Designing a minibinder against 7-methyl-GTP pyrophosphatase

How do you hold on to a surface where small hydrophobic patches lie among long, charged side chains? Nonpolar groups have to be covered, while nearby charges need either a partner or access to water. That is the problem posed by our site, a stretch of helices and loops on the 7-methyl-GTP pyrophosphatase of Hahella chejuensis.

Here is the target: MTNKSPHPSIILGSTSPYRAALLQKLNLNFQQAAPYFDEQITPTSLAPRDIAINFAKEKAESLREQFPDHLIIGSDQTAALNGLLLRKPGDKATAIKQLAACSGESVTFYSGLALINTRLNTTRTCVDWQTVYFRDLSREEIERYIELEKPYDCVGSFKVEGLGISLFEKIEGKDPNTLIGLPLIELITLLKKEGLRIP

And here is our starting design, an 88-residue minibinder: SGRDFLDRALRRLGEEGEESGLLMAAAIQNALRALERRKGRPLDDIAASEAVAAAREPVELFRDVDPPGGARYVRIFERVADEALREE

Here is the predicted structure of the unmutated complex.
Amino acid sequence: MTNKSPHPSIILGSTSPYRAALLQKLNLNFQQAAPYFDEQITPTSLAPRDIAINFAKEKAESLREQFPDHLIIGSDQTAALNGLLLRKPGDKATAIKQLAACSGESVTFYSGLALINTRLNTTRTCVDWQTVYFRDLSREEIERYIELEKPYDCVGSFKVEGLGISLFEKIEGKDPNTLIGLPLIELITLLKKEGLRIP
Amino acid sequence: SGRDFLDRALRRLGEEGEESGLLMAAAIQNALRALERRKGRPLDDIAASEAVAAAREPVELFRDVDPPGGARYVRIFERVADEALREE
């Protein structure tokens, strides 16, 4: 008796509970796996958009040998202020500097996505983005926000899903899930090309 | 002019490619964009003295949060400001 799935089983190459929760919205069975990724290598010549695409691909590629008959989802997110790659601040002083630089400006989050089909040996990539528009922020507002949220592990020194919404006057883009961490509209397009039916 | 000051500040603060200098440059650019809105005219038509004054607020914030003796980019800003003021 031969029973072959129309598509390989799905691996989400991320340990993020937020990305897992987003993928669960699609009502698909999947397994999470931690990608191998050398975070000490920082491309100095790539734009933030291209970093997000390349890192998403590298994360999915890191799992290829472990999952030889699977669909592997890799993802990565970068944030850009006028082309400047924003990193996690790591401490209070840097967080203050980042928010001062973002005050009155827009920051674009790029979410790169890679889908590797290890059964067919194919790779597909894409990118989506969302732009947040900051209010003009006073020094007191910046310092108070940081004391309340302590966003030292957050790219750009704010958390959209938390108090960070108080810092923006507008959020713009086609897919609100992209800002959280996984561009679901684009992912659905890639999965359908692999033969999945969604819905 | 305020434009000449901004161009010089962006160049000098960004020269090494370090994040702190780039963030200060961005904060200065944002402050000067706000100055343009308040004045209703471009930096080309605003005196360097006014632009330097507007830029001091974000620069002082950077100074206040940096470790003692670690005010490298504040010193770079002051040199750029002095050069711009002398040339106007």

Every structure and binding effect we discuss is computed, and none has been measured.

The binder meets the site mainly through its second and third helices. Helix 2 runs past target residues L84, K97, Q98, A101 and E105, while helix 3 lies against A93, I96, K97 and R139. Each step makes one substitution in the best design so far.

Step 1. We begin with N30→L in helix 2, and predicted affinity falls sharply. The asparagine hydrogen-bonds to the target backbone at A101 and S103 and rests against E105. With leucine there is no reliable model of the complex, so we can only infer that its branched, nonpolar bulk fits poorly against that backbone.

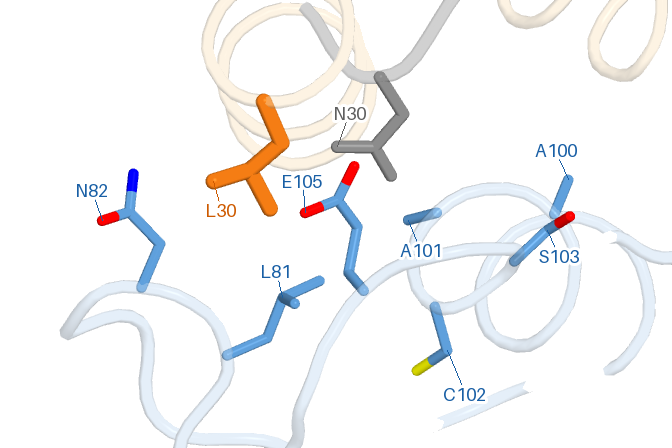
N30→L near target A101, S103 and E105, with the old side chain in gray, the new one in orange and target residues in blue. These views use one predicted model apiece and draw its polar contacts as dashes; the text counts only contacts that most of the models share.

Step 2. L23→V, also in helix 2, ranks far lower than the start. Leucine nestles among target L84, K97, Q98 and A101, whereas the valine variant cannot be placed with confidence. Valine is hydrophobic too, but it is shorter and probably cannot span that patch.

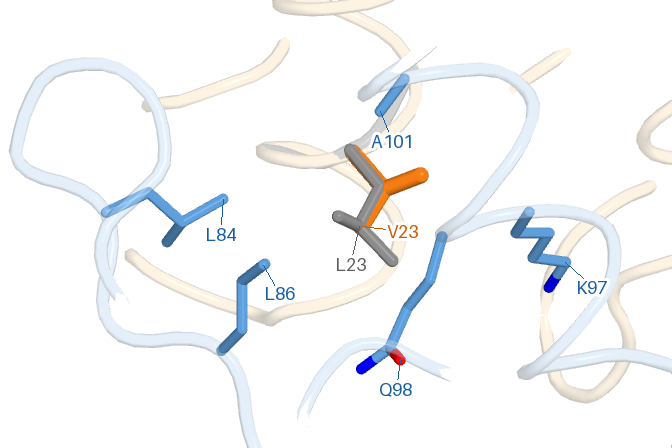
L23→V, overlaid on the earlier design's pose, among target L84, K97, Q98 and A101.

Step 3. Moving to helix 3, we try D64→T and see a steep fall in predicted affinity. Aspartate lies against target R139 and forms a salt bridge with it. Neutral threonine cannot supply that charge pairing, which may be why no convincing complex emerges.

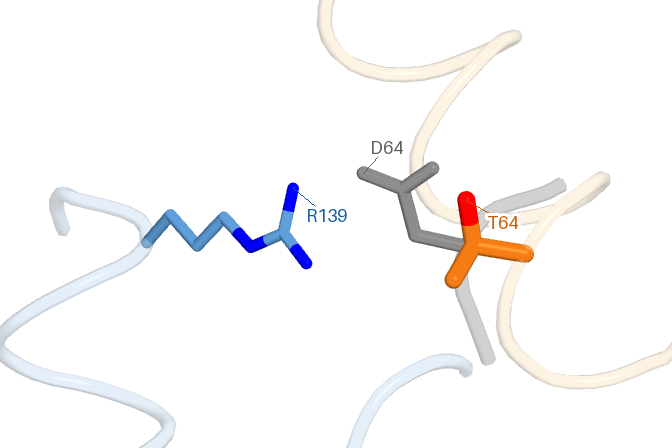
D64→T beside target R139.

Step 4. With L23→T, the design ranks much lower. Leucine's packing around target L84 and A101 gives way to an uncertain binding arrangement. Threonine has roughly the shape of valine but carries a hydroxyl, so it likely offers too little reach and too little nonpolar surface.

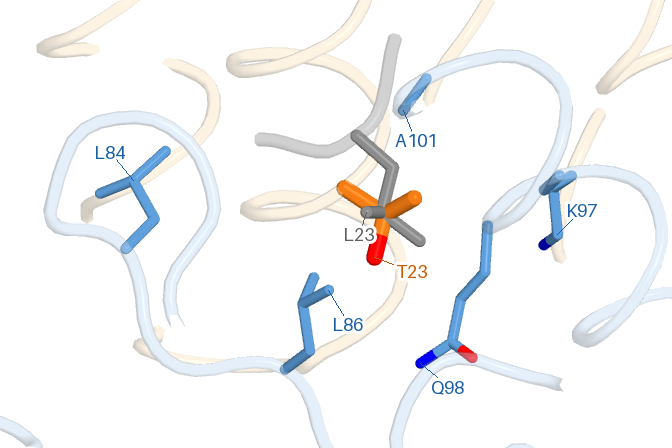
L23→T with target L84, K97, Q98 and A101.

Step 5. Next is D66→L, in the loop after helix 3, and predicted affinity falls a long way. Aspartate makes a salt bridge with target K97, while the leucine variant has no dependable placement. The charged tip of that lysine seems to need its acidic partner.

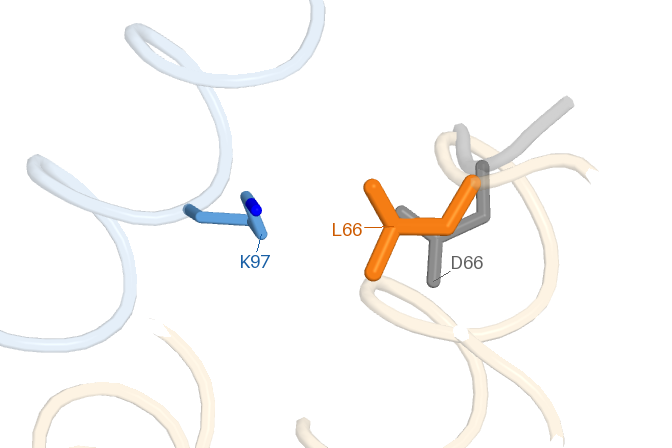
D66→L beside target K97.

Step 6. F62→A in helix 3 ranks far below the start. The phenylalanine ring leans on target K97, and with alanine the prediction settles on no clear complex. Remember that lysine has a long hydrocarbon stem beneath its charge. A ring can cover that stem, and a methyl group presumably cannot.

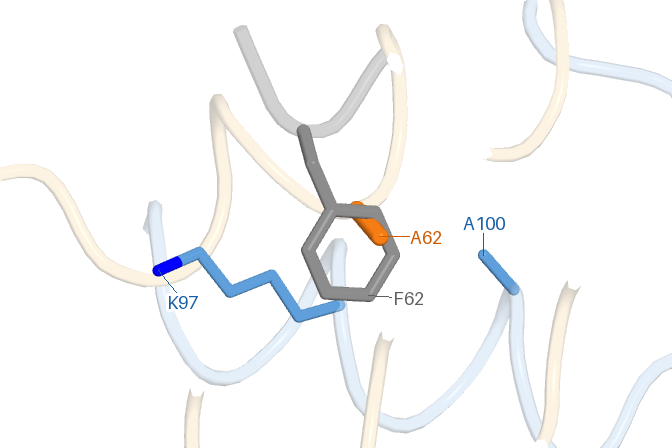
F62→A, superposed on the earlier design's pose, near target K97 and A100.

Step 7. When we make S20→F in helix 2, predicted affinity falls heavily. Serine hydrogen-bonds to target K97, and the variant gives no trustworthy structure to compare. The cause could be the missing hydroxyl, crowding by the ring, or both.

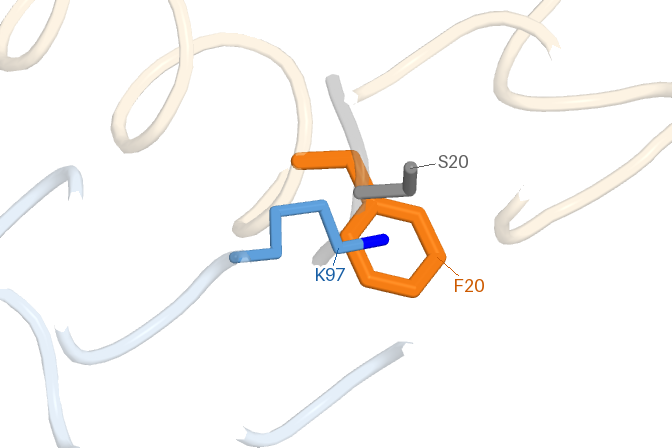
S20→F next to target K97.

Step 8. L61→Q in helix 3 ranks much lower. Leucine sits against target I96 and R139, but with glutamine the binder's position becomes uncertain. A polar amide is plausibly a poor match for isoleucine and the carbon stem of arginine.

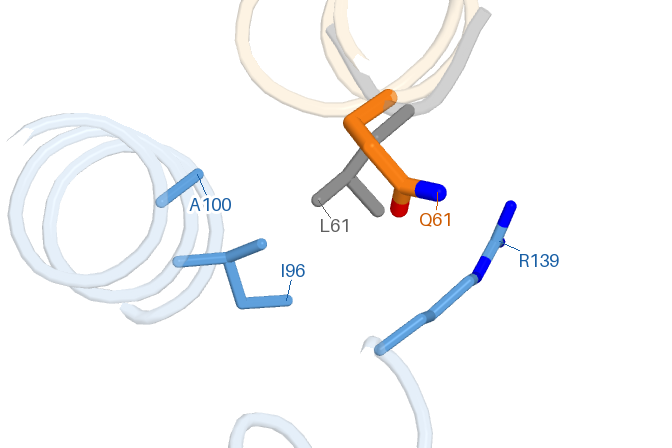
L61→Q, placed on the earlier design's pose, with target I96, A100 and R139.

Step 9. We return to helix 2 for L23→Q, and predicted affinity falls steeply. No credible interface replaces the one in which leucine touches target L84, K97, Q98 and A101. Glutamine has length without hydrophobicity, and valine has the reverse, which suggests that this position needs both.

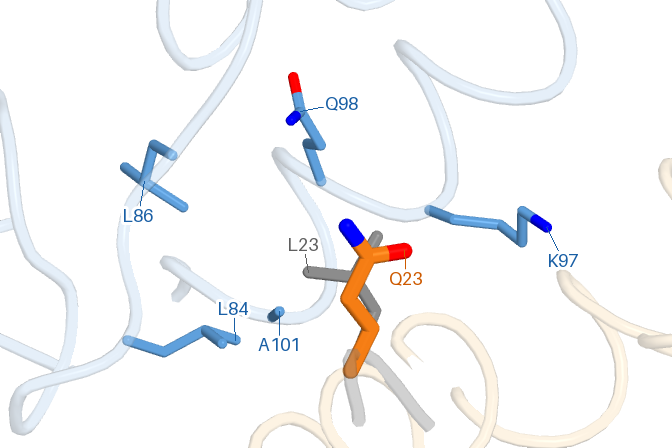
L23→Q among target L84, K97, Q98 and A101.

Step 10. F62→V ranks far lower than the start. The ring that covers target K97 is gone, and the complex is again poorly defined. Taken with the alanine result, this implies that a small hydrophobic group cannot stand in for phenylalanine's broad face.

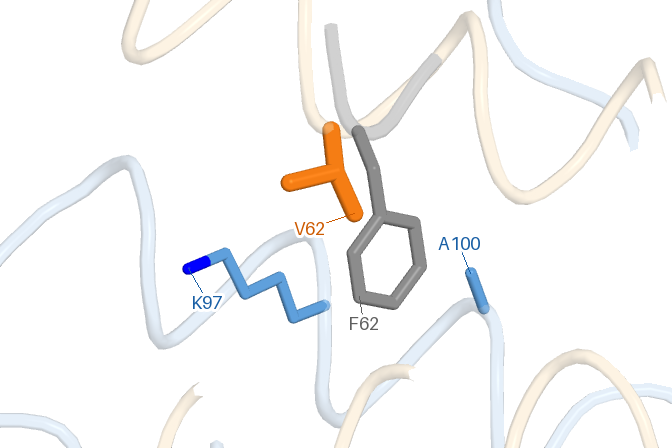
F62→V near target K97 and A100.

Step 11. For N30→F, predicted affinity falls, though less than it does with leucine. The ring trades asparagine's backbone hydrogen bonds and E105 contact for packing against target S103, G104 and D136. Elsewhere, binder D64 stops packing against target R139. The ring's new contacts may partly offset the cost of its bulk, but the start remains the best design so far.

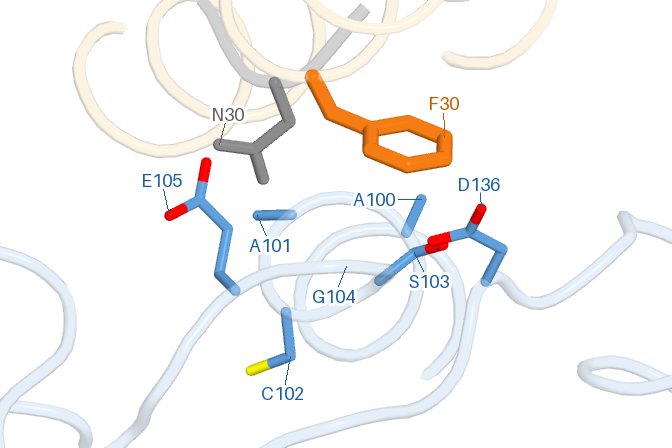
N30→F with target A101, S103, G104, E105 and D136.

Step 12. Now we make G70→M in helix 4, and predicted affinity rises. Glycine has no consistent contact with the target, whereas methionine reaches K97. Its flexible, nonpolar side chain may help cover the lysine stem, and methionine also generally suits a helix better than glycine. Binder E19 loses its hydrogen bond to target Q98, apparently an affordable loss. We carry M70 forward.

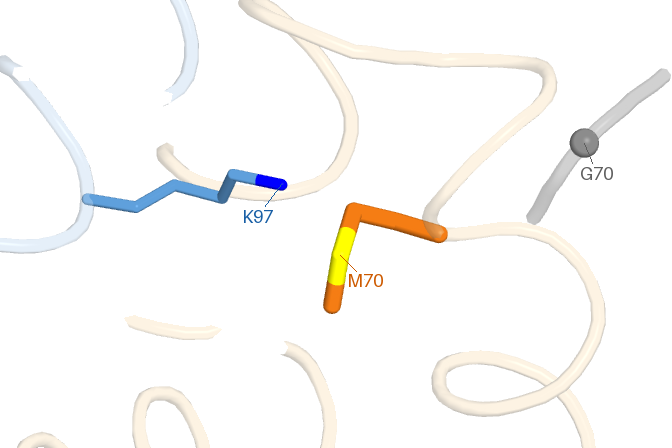
G70→M beside target K97, with the old binder overlaid on the new pose.

Step 13. V65→L, at the end of helix 3, ranks far below the M70 design. Valine and leucine both touch target A93 and I96, so the differences lie elsewhere. Binder E19 gains contact with target L84, while binder Q29 and R33 gain hydrogen bonds to target E105 and the G104 backbone, respectively. But binder L23 parts from target K97, binder N30 leaves target E105, and the salt bridge from binder D64 to target R139 breaks. The larger side chain may shift the whole binder unfavorably.

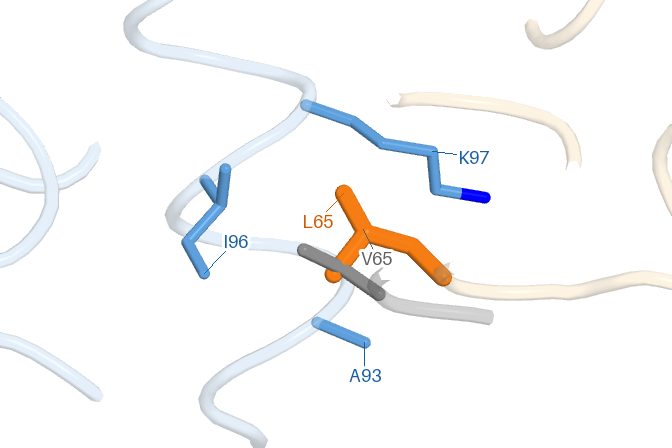
V65→L against target A93, I96 and K97.

Step 14. With N30→A, the design ranks higher than the best design so far. Alanine gives up the hydrogen bonds to the target backbone but still touches E105. Binder R33 now packs against that glutamate too, and binder A27 takes over from L23 and A26 on target A101. A small, helix-favoring residue may let the helix seat better than leucine or phenylalanine allows, and asparagine's hydrogen bonds may scarcely repay the cost of shedding water. We keep A30 alongside M70.

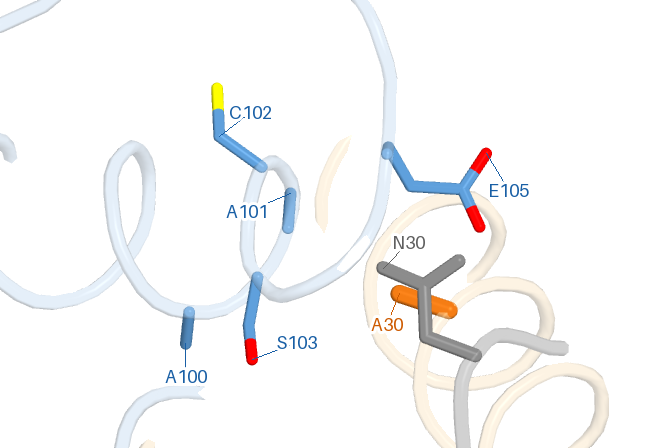
N30→A near target A101, S103 and E105.

Step 15. One helical turn away we try A27→L, and predicted affinity falls. Alanine touches target A101, and leucine extends to A100 as well. Binder M70 picks up contact with target K97 in this variant, but binder V65 loses target A93. Extra bulk on helix 2 perhaps disturbs the seating of helix 3, and A27 stays.

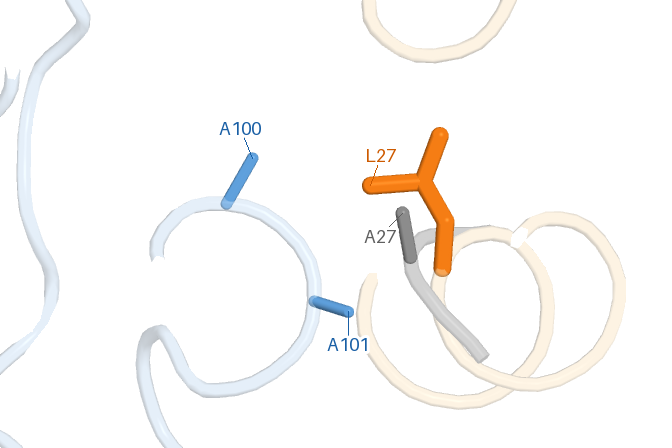
A27→L facing target A100 and A101.

Step 16. R33→V in helix 2 ranks far lower than the best design so far. Arginine hydrogen-bonds to target N82, lies along target E105 and forms a salt bridge with it. Valine only grazes E105, and binder L23 loses contact with target K97. Both length and positive charge appear to matter here.

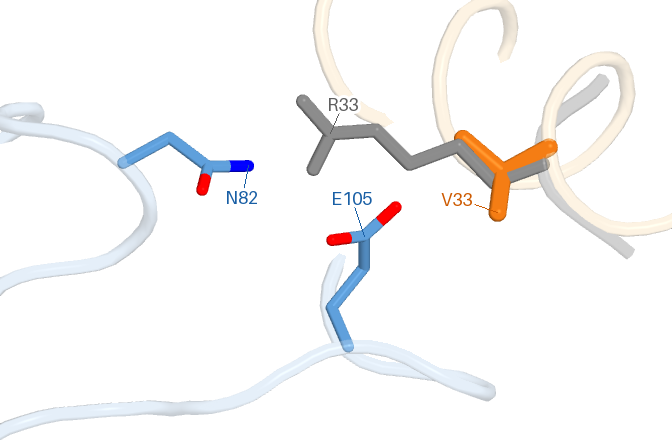
R33→V with target N82 and E105.

The best design overall combines G70→M and N30→A. It ranks far higher than the start, and its interface is predicted with confidence.

Here is its sequence: SGRDFLDRALRRLGEEGEESGLLMAAAIQAALRALERRKGRPLDDIAASEAVAAAREPVELFRDVDPPGMARYVRIFERVADEALREE

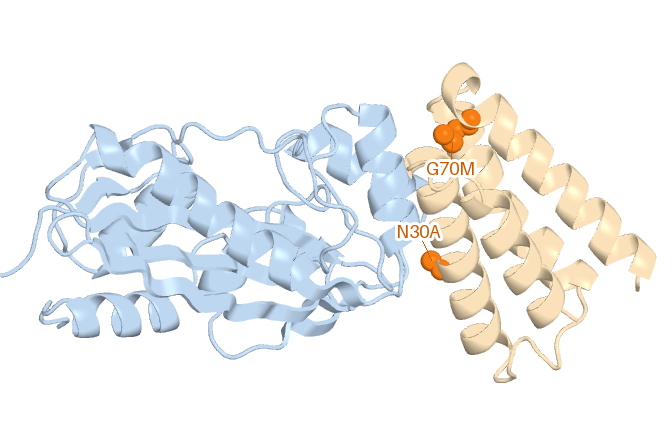
The whole final complex, with the target in pale blue, the binder in pale orange and the substituted side chains A30 and M70 as orange spheres.

So what does this target want from a binder? Around target K97, the predictions favor nonpolar cover from binder L23, F62 and V65, with a small polar partner at S20 and an acid at D66. They also favor methionine over glycine at binder position 70, although its contact with the lysine is not a steady feature of the final interface.

On either side, they favor complementary charges: binder D64 with target R139, and the long binder R33 with target E105. Binder L61 supplies hydrophobic packing against target I96 and R139. Binder L22 and R37 also meet the target, at L84 and D136 respectively, but no step tests them.

Finally, the predictions favor restraint in size, with alanine at binder positions 27 and 30 and valine at 65. They argue against adding bulk there or at 20, shrinking L23 or F62, making L23 or L61 polar, and removing the charges at 33, 64 or 66.